Nanobody variants against Mu-like prophage FluMu protein gp41

The target was gp41, a protein of the Mu-like prophage FluMu, and the sequence used may represent a single domain.

Target sequence: MIQTEFEFTLPKGYLDSEGNLHRQGVMRLSRAIDEIAPLRDPRVKSNPAYATVIILSRVITRLGALEQVTPLAIENLFAVDLNYLQTFYRQINELENQGNPDSETLSPPALPGPSY

The site considered here lay mostly on helices and loops in the C-terminal part of the chain, with some residues from a central helix and the N-terminal region. The binder was a 121-residue nanobody, with three variable loops (CDR1 to CDR3) on a framework.

Starting binder: QVQLVESGGGMVQPGGSLRLSCAASGFDFEFNTMSWVRRAPGKGPEWVSTIEFPENRTSYADSVKGRFTISRDNAKNTLYLQMNSLKPEDTALYYCARIIYDIFGGKTVHWGQGTQVTVSS

Folding the sequences together gives this model.
Amino acid sequence: MIQTEFEFTLPKGYLDSEGNLHRQGVMRLSRAIDEIAPLRDPRVKSNPAYATVIILSRVITRLGALEQVTPLAIENLFAVDLNYLQTFYRQINELENQGNPDSETLSPPALPGPSY
Amino acid sequence: QVQLVESGGGMVQPGGSLRLSCAASGFDFEFNTMSWVRRAPGKGPEWVSTIEFPENRTSYADSVKGRFTISRDNAKNTLYLQMNSLKPEDTALYYCARIIYDIFGGKTVHWGQGTQVTVSS
């Protein structure tokens, strides 16, 4: 049995227009169409970074008591929650080599002075 | 504002053990992927181990698998690396790292200053 849906808890939570806080949600695995379909959205054509908003709105199948997770809901997430969901997306879709960050982008700080 | 401070390094004989610590502040520690990366003299950075959230799934480089154990204590905002059966090849400056991925694989990495581990024969 392949697991295709994954529960998450947001660090801060989505605050809806009625003041309710929604922290619990479900994200499903991404399919090719989820990354292709957003390219038709005019907001992605104007700003390619908007693709993140569209992709997340497609793959988050539940967020608290919301009937529908819309692009607007994603736009209104706290920044810490958006960062969490982007990392979560990559993890559940196994888009990183088993947690191994690509060494090409590893650039630790310069060595400190002699008295460590 | 983000700080990672490693400690626990030192000199040890081959076959010995050390436990490294990384004290974290300035972010919600338990909601972040954390890694250990080391840099040996004259070499580039080498990934050692990663612990993911929320389920704390762990992974290890082949060179350390079975000898090193990554763990975290979210109540203390502290990442650990238990290093057993140390070899001279493990001599390196060990860095704690916080890794944030964007949806397309871009990375932002926050580094500590590193702690020196020296395994002398």
């Amino acid at each position: 049995m392949i697991q295709t849906e994954f529960e998450f808890t947001l660090p801060k939570g989505y605050l809806d227009s009625e003041g309710n806080l929604h922290r619990q949600g479900v994200m499903r695995l991404s399919r090719a169409i989820d990354e292709i379909a957003p390219l038709r959205d005019p907001r992605v054509k104007s700003n390619p970074a908007y693709a993140t908003v569209i992709i997340l709105s497609r793959v988050i199948t539940r967020l608290g008591a919301l009937e529908q997770v819309t692009p607007l809901a994603i736009e209104n997430l706290f920044a810490v929650d958006l960062n969490y969901l982007q990392t979560f997306y990559r993890q559940i879709n196994e888009l990183e080599n088993q947690g191994n960050p690509d060494s090409e982008t590893l650039s630790p700080p310069a060595l400190p002075g002699p008295s460590y | 504002q983000v700080q990672l401070v490693e400690s626990g390094g030192g000199m040890v004989q081959p076959g010995g053990s050390l436990r490294l610590s990384c004290a974290a502040s300035g972010f919600d520690f338990e909601f972040n992927t954390m890694s250990w990366v080391r840099r040996a003299p004259g070499k580039g950075p080498e990934w050692v181990s990663t612990i993911e959230f929320p389920e704390n799934r762990t992974s290890y480089a082949d060179s350390v698998k079975g000898r090193f154990t990554i763990s975290r204590d979210n109540a203390k905002n502290t990442l650990y690396l238990q290093m057993n059966s140390l070899k001279p090849e493990d001599t390196a400056l060990y860095y704690c790292a916080r890794i944030i991925y964007d949806i397309f694989g871009g990375k932002t990495v926050h580094w500590g200053q590193g702690t020196q581990v020296t395994v002398s024969s």

Residues are numbered sequentially along each chain, not by an antibody scheme. All structures, and every judgment that binding rose, fell or held, were computed rather than measured. The starting design, which served as the first lead, could not be placed reliably on the target.

The first variant made the replacement K107->Y in the binder's CDR3, where the lysine had no established contacts. With this replacement, predicted affinity slipped. Exchanging a positive charge for an aromatic ring left the binding mode unresolved, so no contact explained the loss.

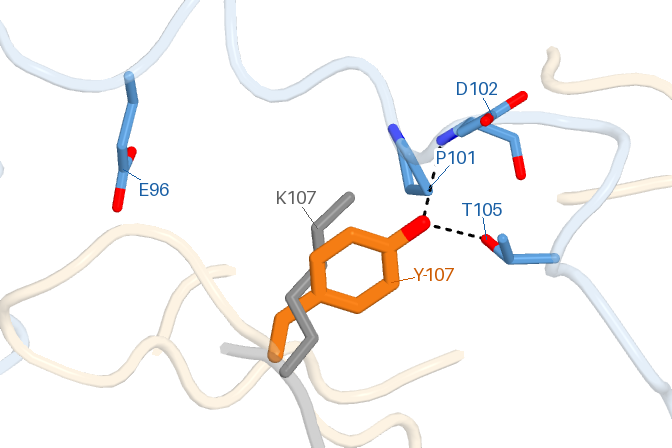
Binder K107->Y is shown with target E96, P101, D102 and T105, with the old side chain in gray, the new one in orange and target residues in blue. Here and below, any dashes link polar atoms that lie close in one sampled model; the text follows the consensus of the predictions, so the two can differ.

The next variant paired F53->P in CDR2 with I100->Q in CDR3, replacing hydrophobic residues whose partners were unknown. It showed reduced predicted binding and had no dependable placement either. Lost hydrophobic surface or proline's constraint on the backbone may have been responsible.

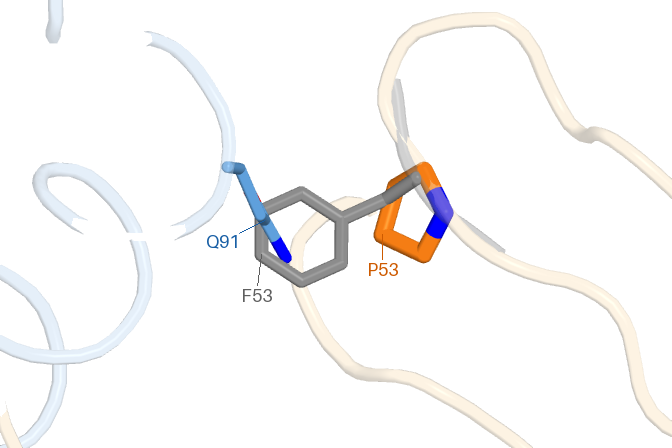
Binder F53->P is shown with target Q91, with the old binder laid onto the new pose.

T50->E in CDR2 and K107->I in CDR3 added an acid and removed a base, again at positions without defined contacts. The pair's computed effect was to impair binding. The complex remained uncertain, and neither replacement could be singled out as the cause.

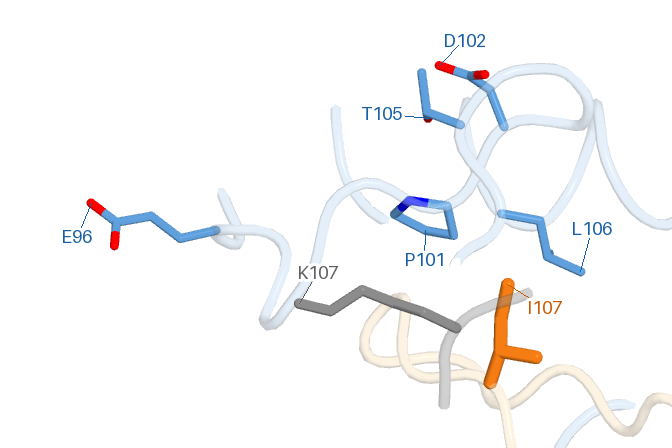
Binder K107->I is shown with target E96, P101, D102, T105 and L106.

E52->Y in CDR2 and D102->N in CDR3 removed negative charges whose surroundings were likewise unknown. Predicted affinity was diminished versus the current lead. No trustworthy structure emerged to suggest why.

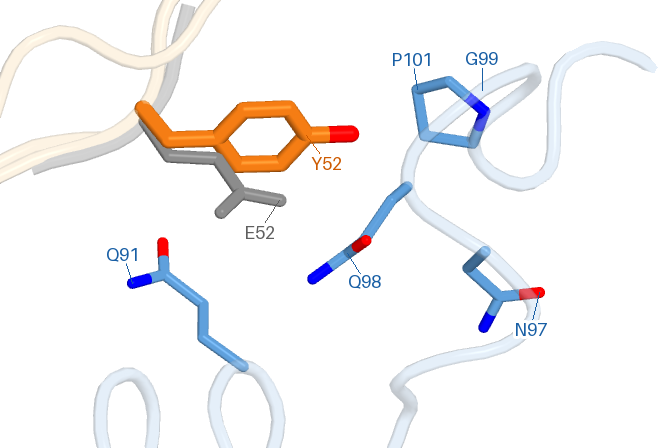
Binder E52->Y is shown with target Q91, N97, Q98, G99 and P101.

F53->N in CDR2 and I103->E in CDR3 put polar side chains in place of hydrophobic ones that had no assigned partners. The current lead, still the starting design, was predicted to be the better binder. The variant's position on the target was unsettled, so a need for nonpolar surface here was only a possibility.

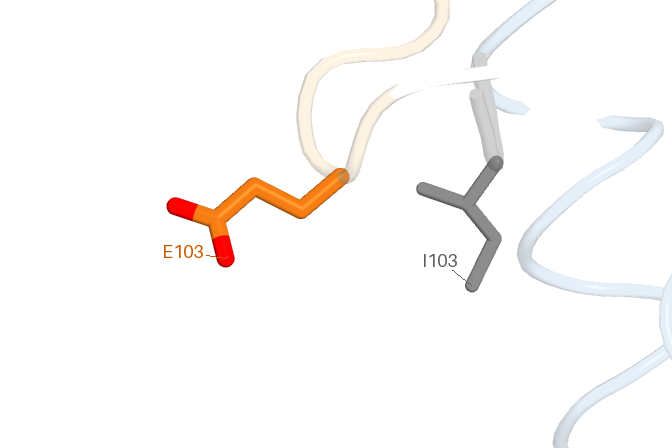
Binder I103->E is shown with the old binder laid onto the new pose and no target residue close enough to draw.

P54->V in CDR2 came with D102->T in CDR3, and neither old residue had known contacts. Introducing them gave far tighter predicted binding, and this variant became the current lead. The binder now had a credible placement: V54 rested against target F88 and Q91 and hydrogen-bonded to Q91 through its backbone, while T102 only grazed target Q86 and R90. Valine offers a branched nonpolar side chain and restores the backbone NH that proline lacks, which may have helped CDR2 fit this helix. Removing the aspartate's charge could also have mattered, so the credit belonged to the pair.

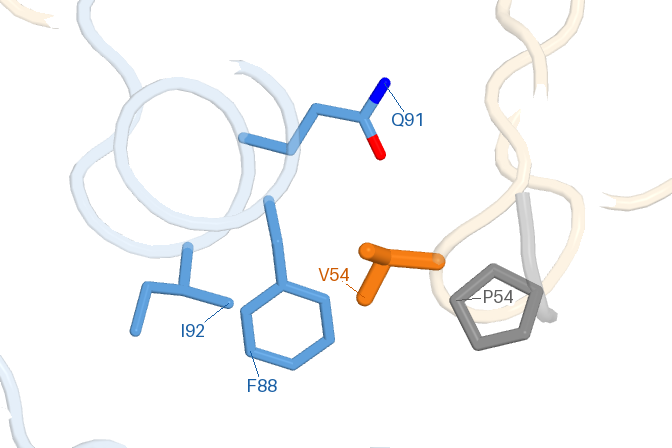
Binder P54->V is shown with target F88, Q91 and I92.

On that lead, E52->N was combined with Y101->E in CDR3. Binder E52 had lain against target Q91, while Y101 had packed against target T87, R90 and E96 and made a backbone hydrogen bond to T87. Where both replacements were made, modelled affinity fell. N52 still met Q91, and E101 kept the backbone bond and formed a salt bridge with R90, but no longer packed against T87 or E96. Binder T50 also lost its hold on target G99, and binder R57 its salt bridge to target E94. The new charge pair apparently did not repay those losses.

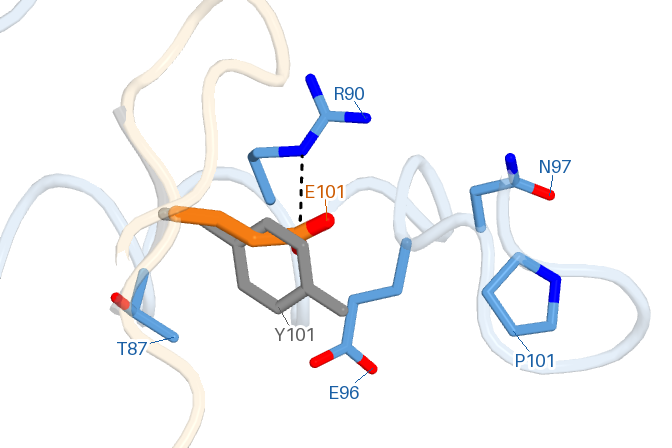
Binder Y101->E is shown with target T87, R90, E96, N97 and P101.

E52->R alone reversed the charge of the binder residue lying against target Q91. This variant showed essentially unchanged predicted binding and was not carried forward. The arginine kept the Q91 contact and added a salt bridge to target E96. Such a bridge may gain little once the costs of shedding water and ordering a long side chain are paid.

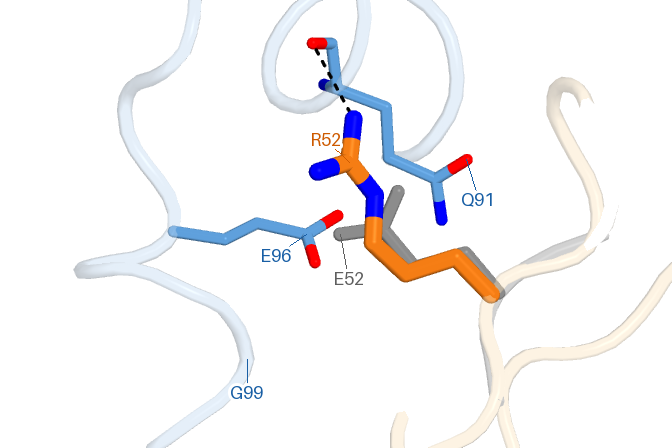
Binder E52->R is shown with target Q91, E96 and G99.

Y101->H and F104->W exchanged aromatic rings in CDR3, where Y101 had contacted target T87, R90 and E96, and F104 had sat against target A51 and I55. Together they were predicted to impair binding severely, and the binder no longer had a reliable placement. Histidine may have covered too little surface, or tryptophan may have been too bulky for the small nonpolar patch.

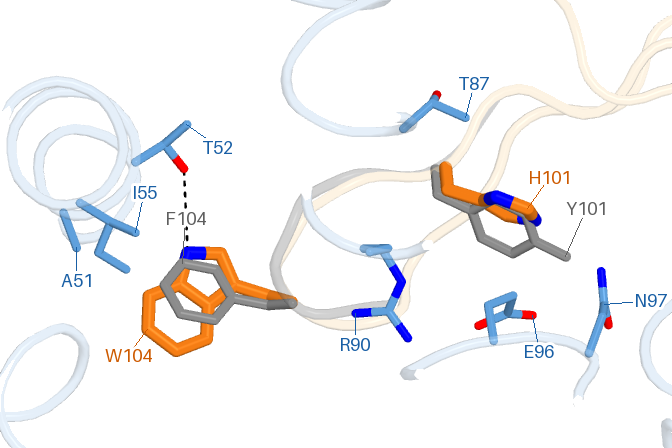
Binder Y101->H and F104->W are shown with target A51, T52, I55, T87, R90 and E96.

T33->Q lengthened a CDR1 residue that hydrogen-bonded to target Q91. Predicted affinity improved over the current lead, and the replacement was kept. Q33 bonded to the same partner, so the contacts alone did not explain the gain. Its longer, more flexible side chain may have allowed better bond geometry.

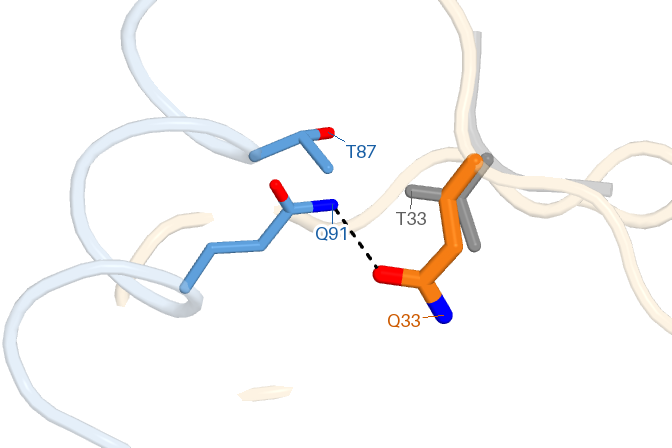
Binder T33->Q is shown with target T87 and Q91.

With Q33 in place, E52->N was tried alone, shortening and neutralizing the binder side chain next to target Q91. The current lead was expected to remain the better binder. N52 preserved the Q91 contact and framework P45 gained one with target L106, but binder R57 lost its hydrogen bond to the Q91 backbone. The shorter residue may have altered how CDR2 sat on the helix.

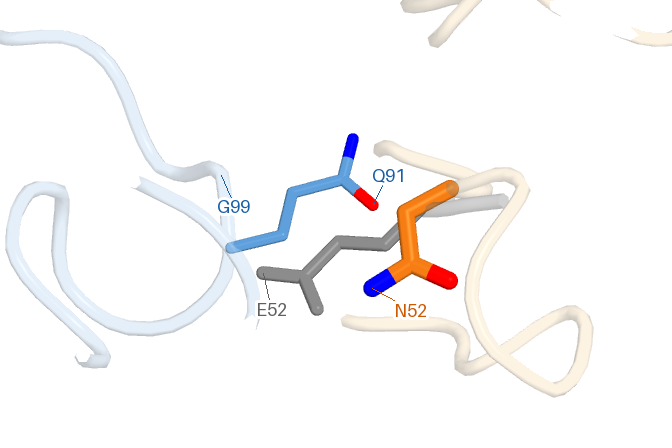
Binder E52->N is shown with target Q91 and G99.

I99->R placed a long, charged side chain in CDR3, where isoleucine had only brushed target T87. Introducing it gave far looser predicted binding, with no dependable arrangement of the complex. So light a contact hardly accounted for the loss. The isoleucine may have supported the loop's shape, or occupied a space unsuited to arginine.

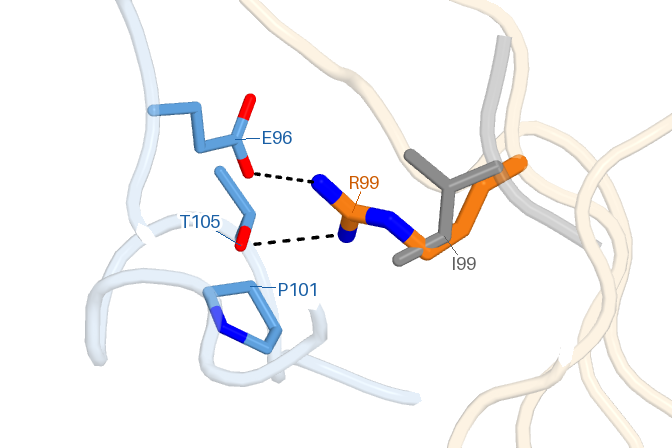
Binder I99->R is shown with target E96, P101 and T105.

Y101->E was then made by itself. In the current lead, the tyrosine lay against target R90 and E96, and its backbone bonded to target T87. With this replacement, computed affinity dropped sharply and the binding mode became uncertain. Loss of the ring and an added negative charge near E96 were plausible causes. A preference for tyrosine's broad surface would fit every variant tried at this position.

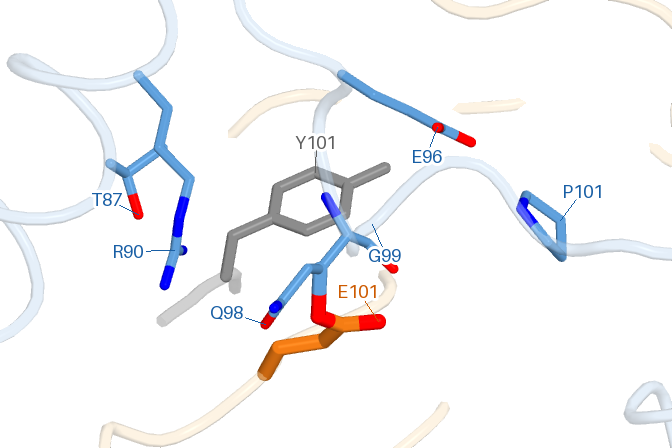
Binder Y101->E is shown with target T87, R90, E96, Q98, G99 and P101.

F31->L in CDR1 was paired with K107->Y. Binder F31 had nestled against target T9, P11 and Y84, and K107 had hydrogen-bonded to target T105. The variant showed greatly reduced predicted binding. L31 retained P11 and Y84 but lost T9, while Y107 kept the T105 bond and added packing against target P101 and L106. Binder Q33, P45 and L93 also gained contacts, so more contacts did not mean a better design. The phenylalanine ring or the lysine may have mattered, and K107->Y alone had already fared worse in the starting design.

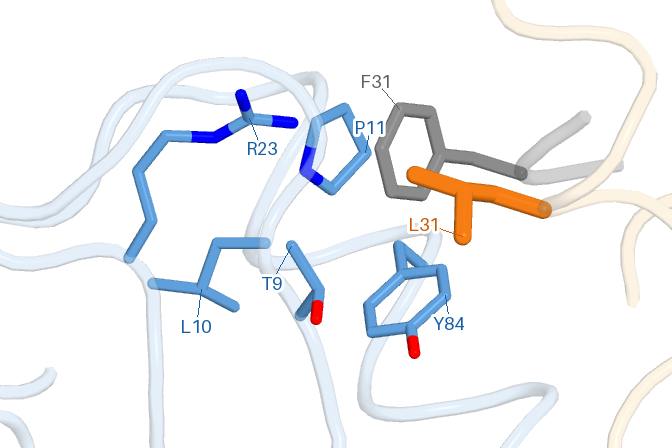
Binder F31->L is shown with target T9, L10, P11, R23 and Y84.

R57->T shortened a CDR2 residue that had formed a salt bridge with target E94 and a hydrogen bond to the target's Q91 backbone. Its modelled effect was to weaken binding. Threonine made no persistent contact, and framework R39 lost a hydrogen bond to the backbone of target P109. Arginine's reach and positive charge probably suited this acidic spot just beyond the helix.

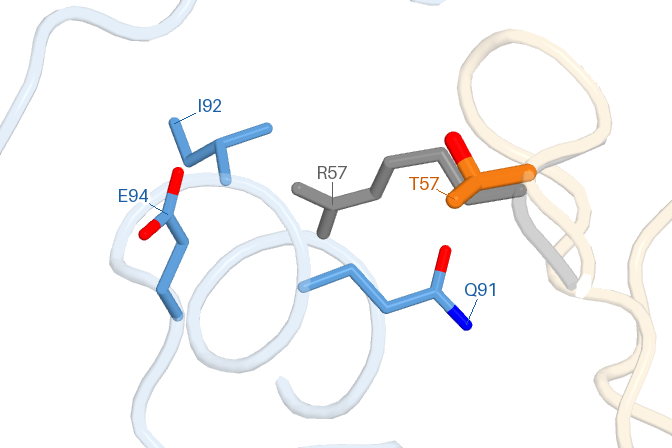
Binder R57->T is shown with target Q91, I92 and E94.

D28->E in CDR1 was combined with E52->R. Binder D28 had only skimmed target P11, and E52 had rested against target Q91. Predicted affinity improved over the current lead, and both replacements were kept. E28 remained marginal to the interface, whereas R52 packed against Q91 and hydrogen-bonded to its backbone, as binder R57 gave up its own bond there. That rearrangement may have helped, but E52->R had been neutral earlier, so the gain could have depended on D28->E or on the presence of Q33.

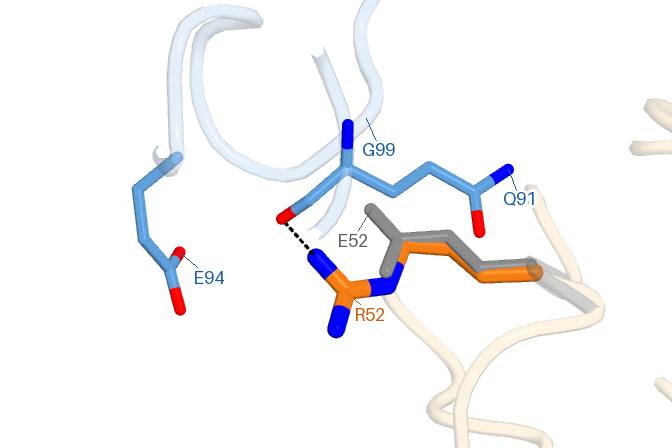
Binder E52->R is shown with target Q91, E94 and G99.

This variant was the best overall, carrying D28->E, T33->Q, E52->R, P54->V and D102->T. It was predicted to bind far better than the starting design, with moderate confidence in the modelled interface.

Final binder: QVQLVESGGGMVQPGGSLRLSCAASGFEFEFNQMSWVRRAPGKGPEWVSTIRFVENRTSYADSVKGRFTISRDNAKNTLYLQMNSLKPEDTALYYCARIIYTIFGGKTVHWGQGTQVTVSS

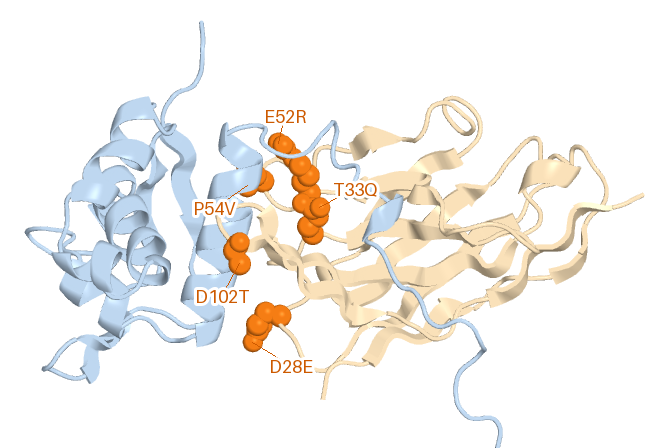
The whole final complex is shown with the target in pale blue, the binder in pale orange and side chains that differ from the start as orange spheres.

The predictions favored a binder gathered around the target helix from N83 to I92, especially Q91. Binder Q33 and R52 supplied long polar side chains for hydrogen bonds there, F53 and V54 supplied nonpolar packing and backbone bonds, and R57 offered a positive charge to target E94. Aromatic rings suited binder position 31, against target T9, P11 and Y84, and position 101, against target T87, R90 and E96. Hydrophobic binder I103 and F104 covered the patch around target I55. Farther along the target, binder T50 and W47 met G99, binder K107 bonded to P101 and T105, and framework residues including V37, P45, Y95 and W111 held the stretch from L106 to P109, although the framework was never varied.

The predictions argued against glutamate at binder position 101, arginine at 99, and shortening 52 to asparagine or 57 to threonine. They also favored keeping K107 and, on evidence from paired replacements only, keeping F31, F53, I100, I103 and F104 while avoiding the original combination of P54 and D102. Overall, they favored preserving the aromatic and nonpolar fit and the hydrogen bonds around target Q91 over simply adding salt bridges or contacts.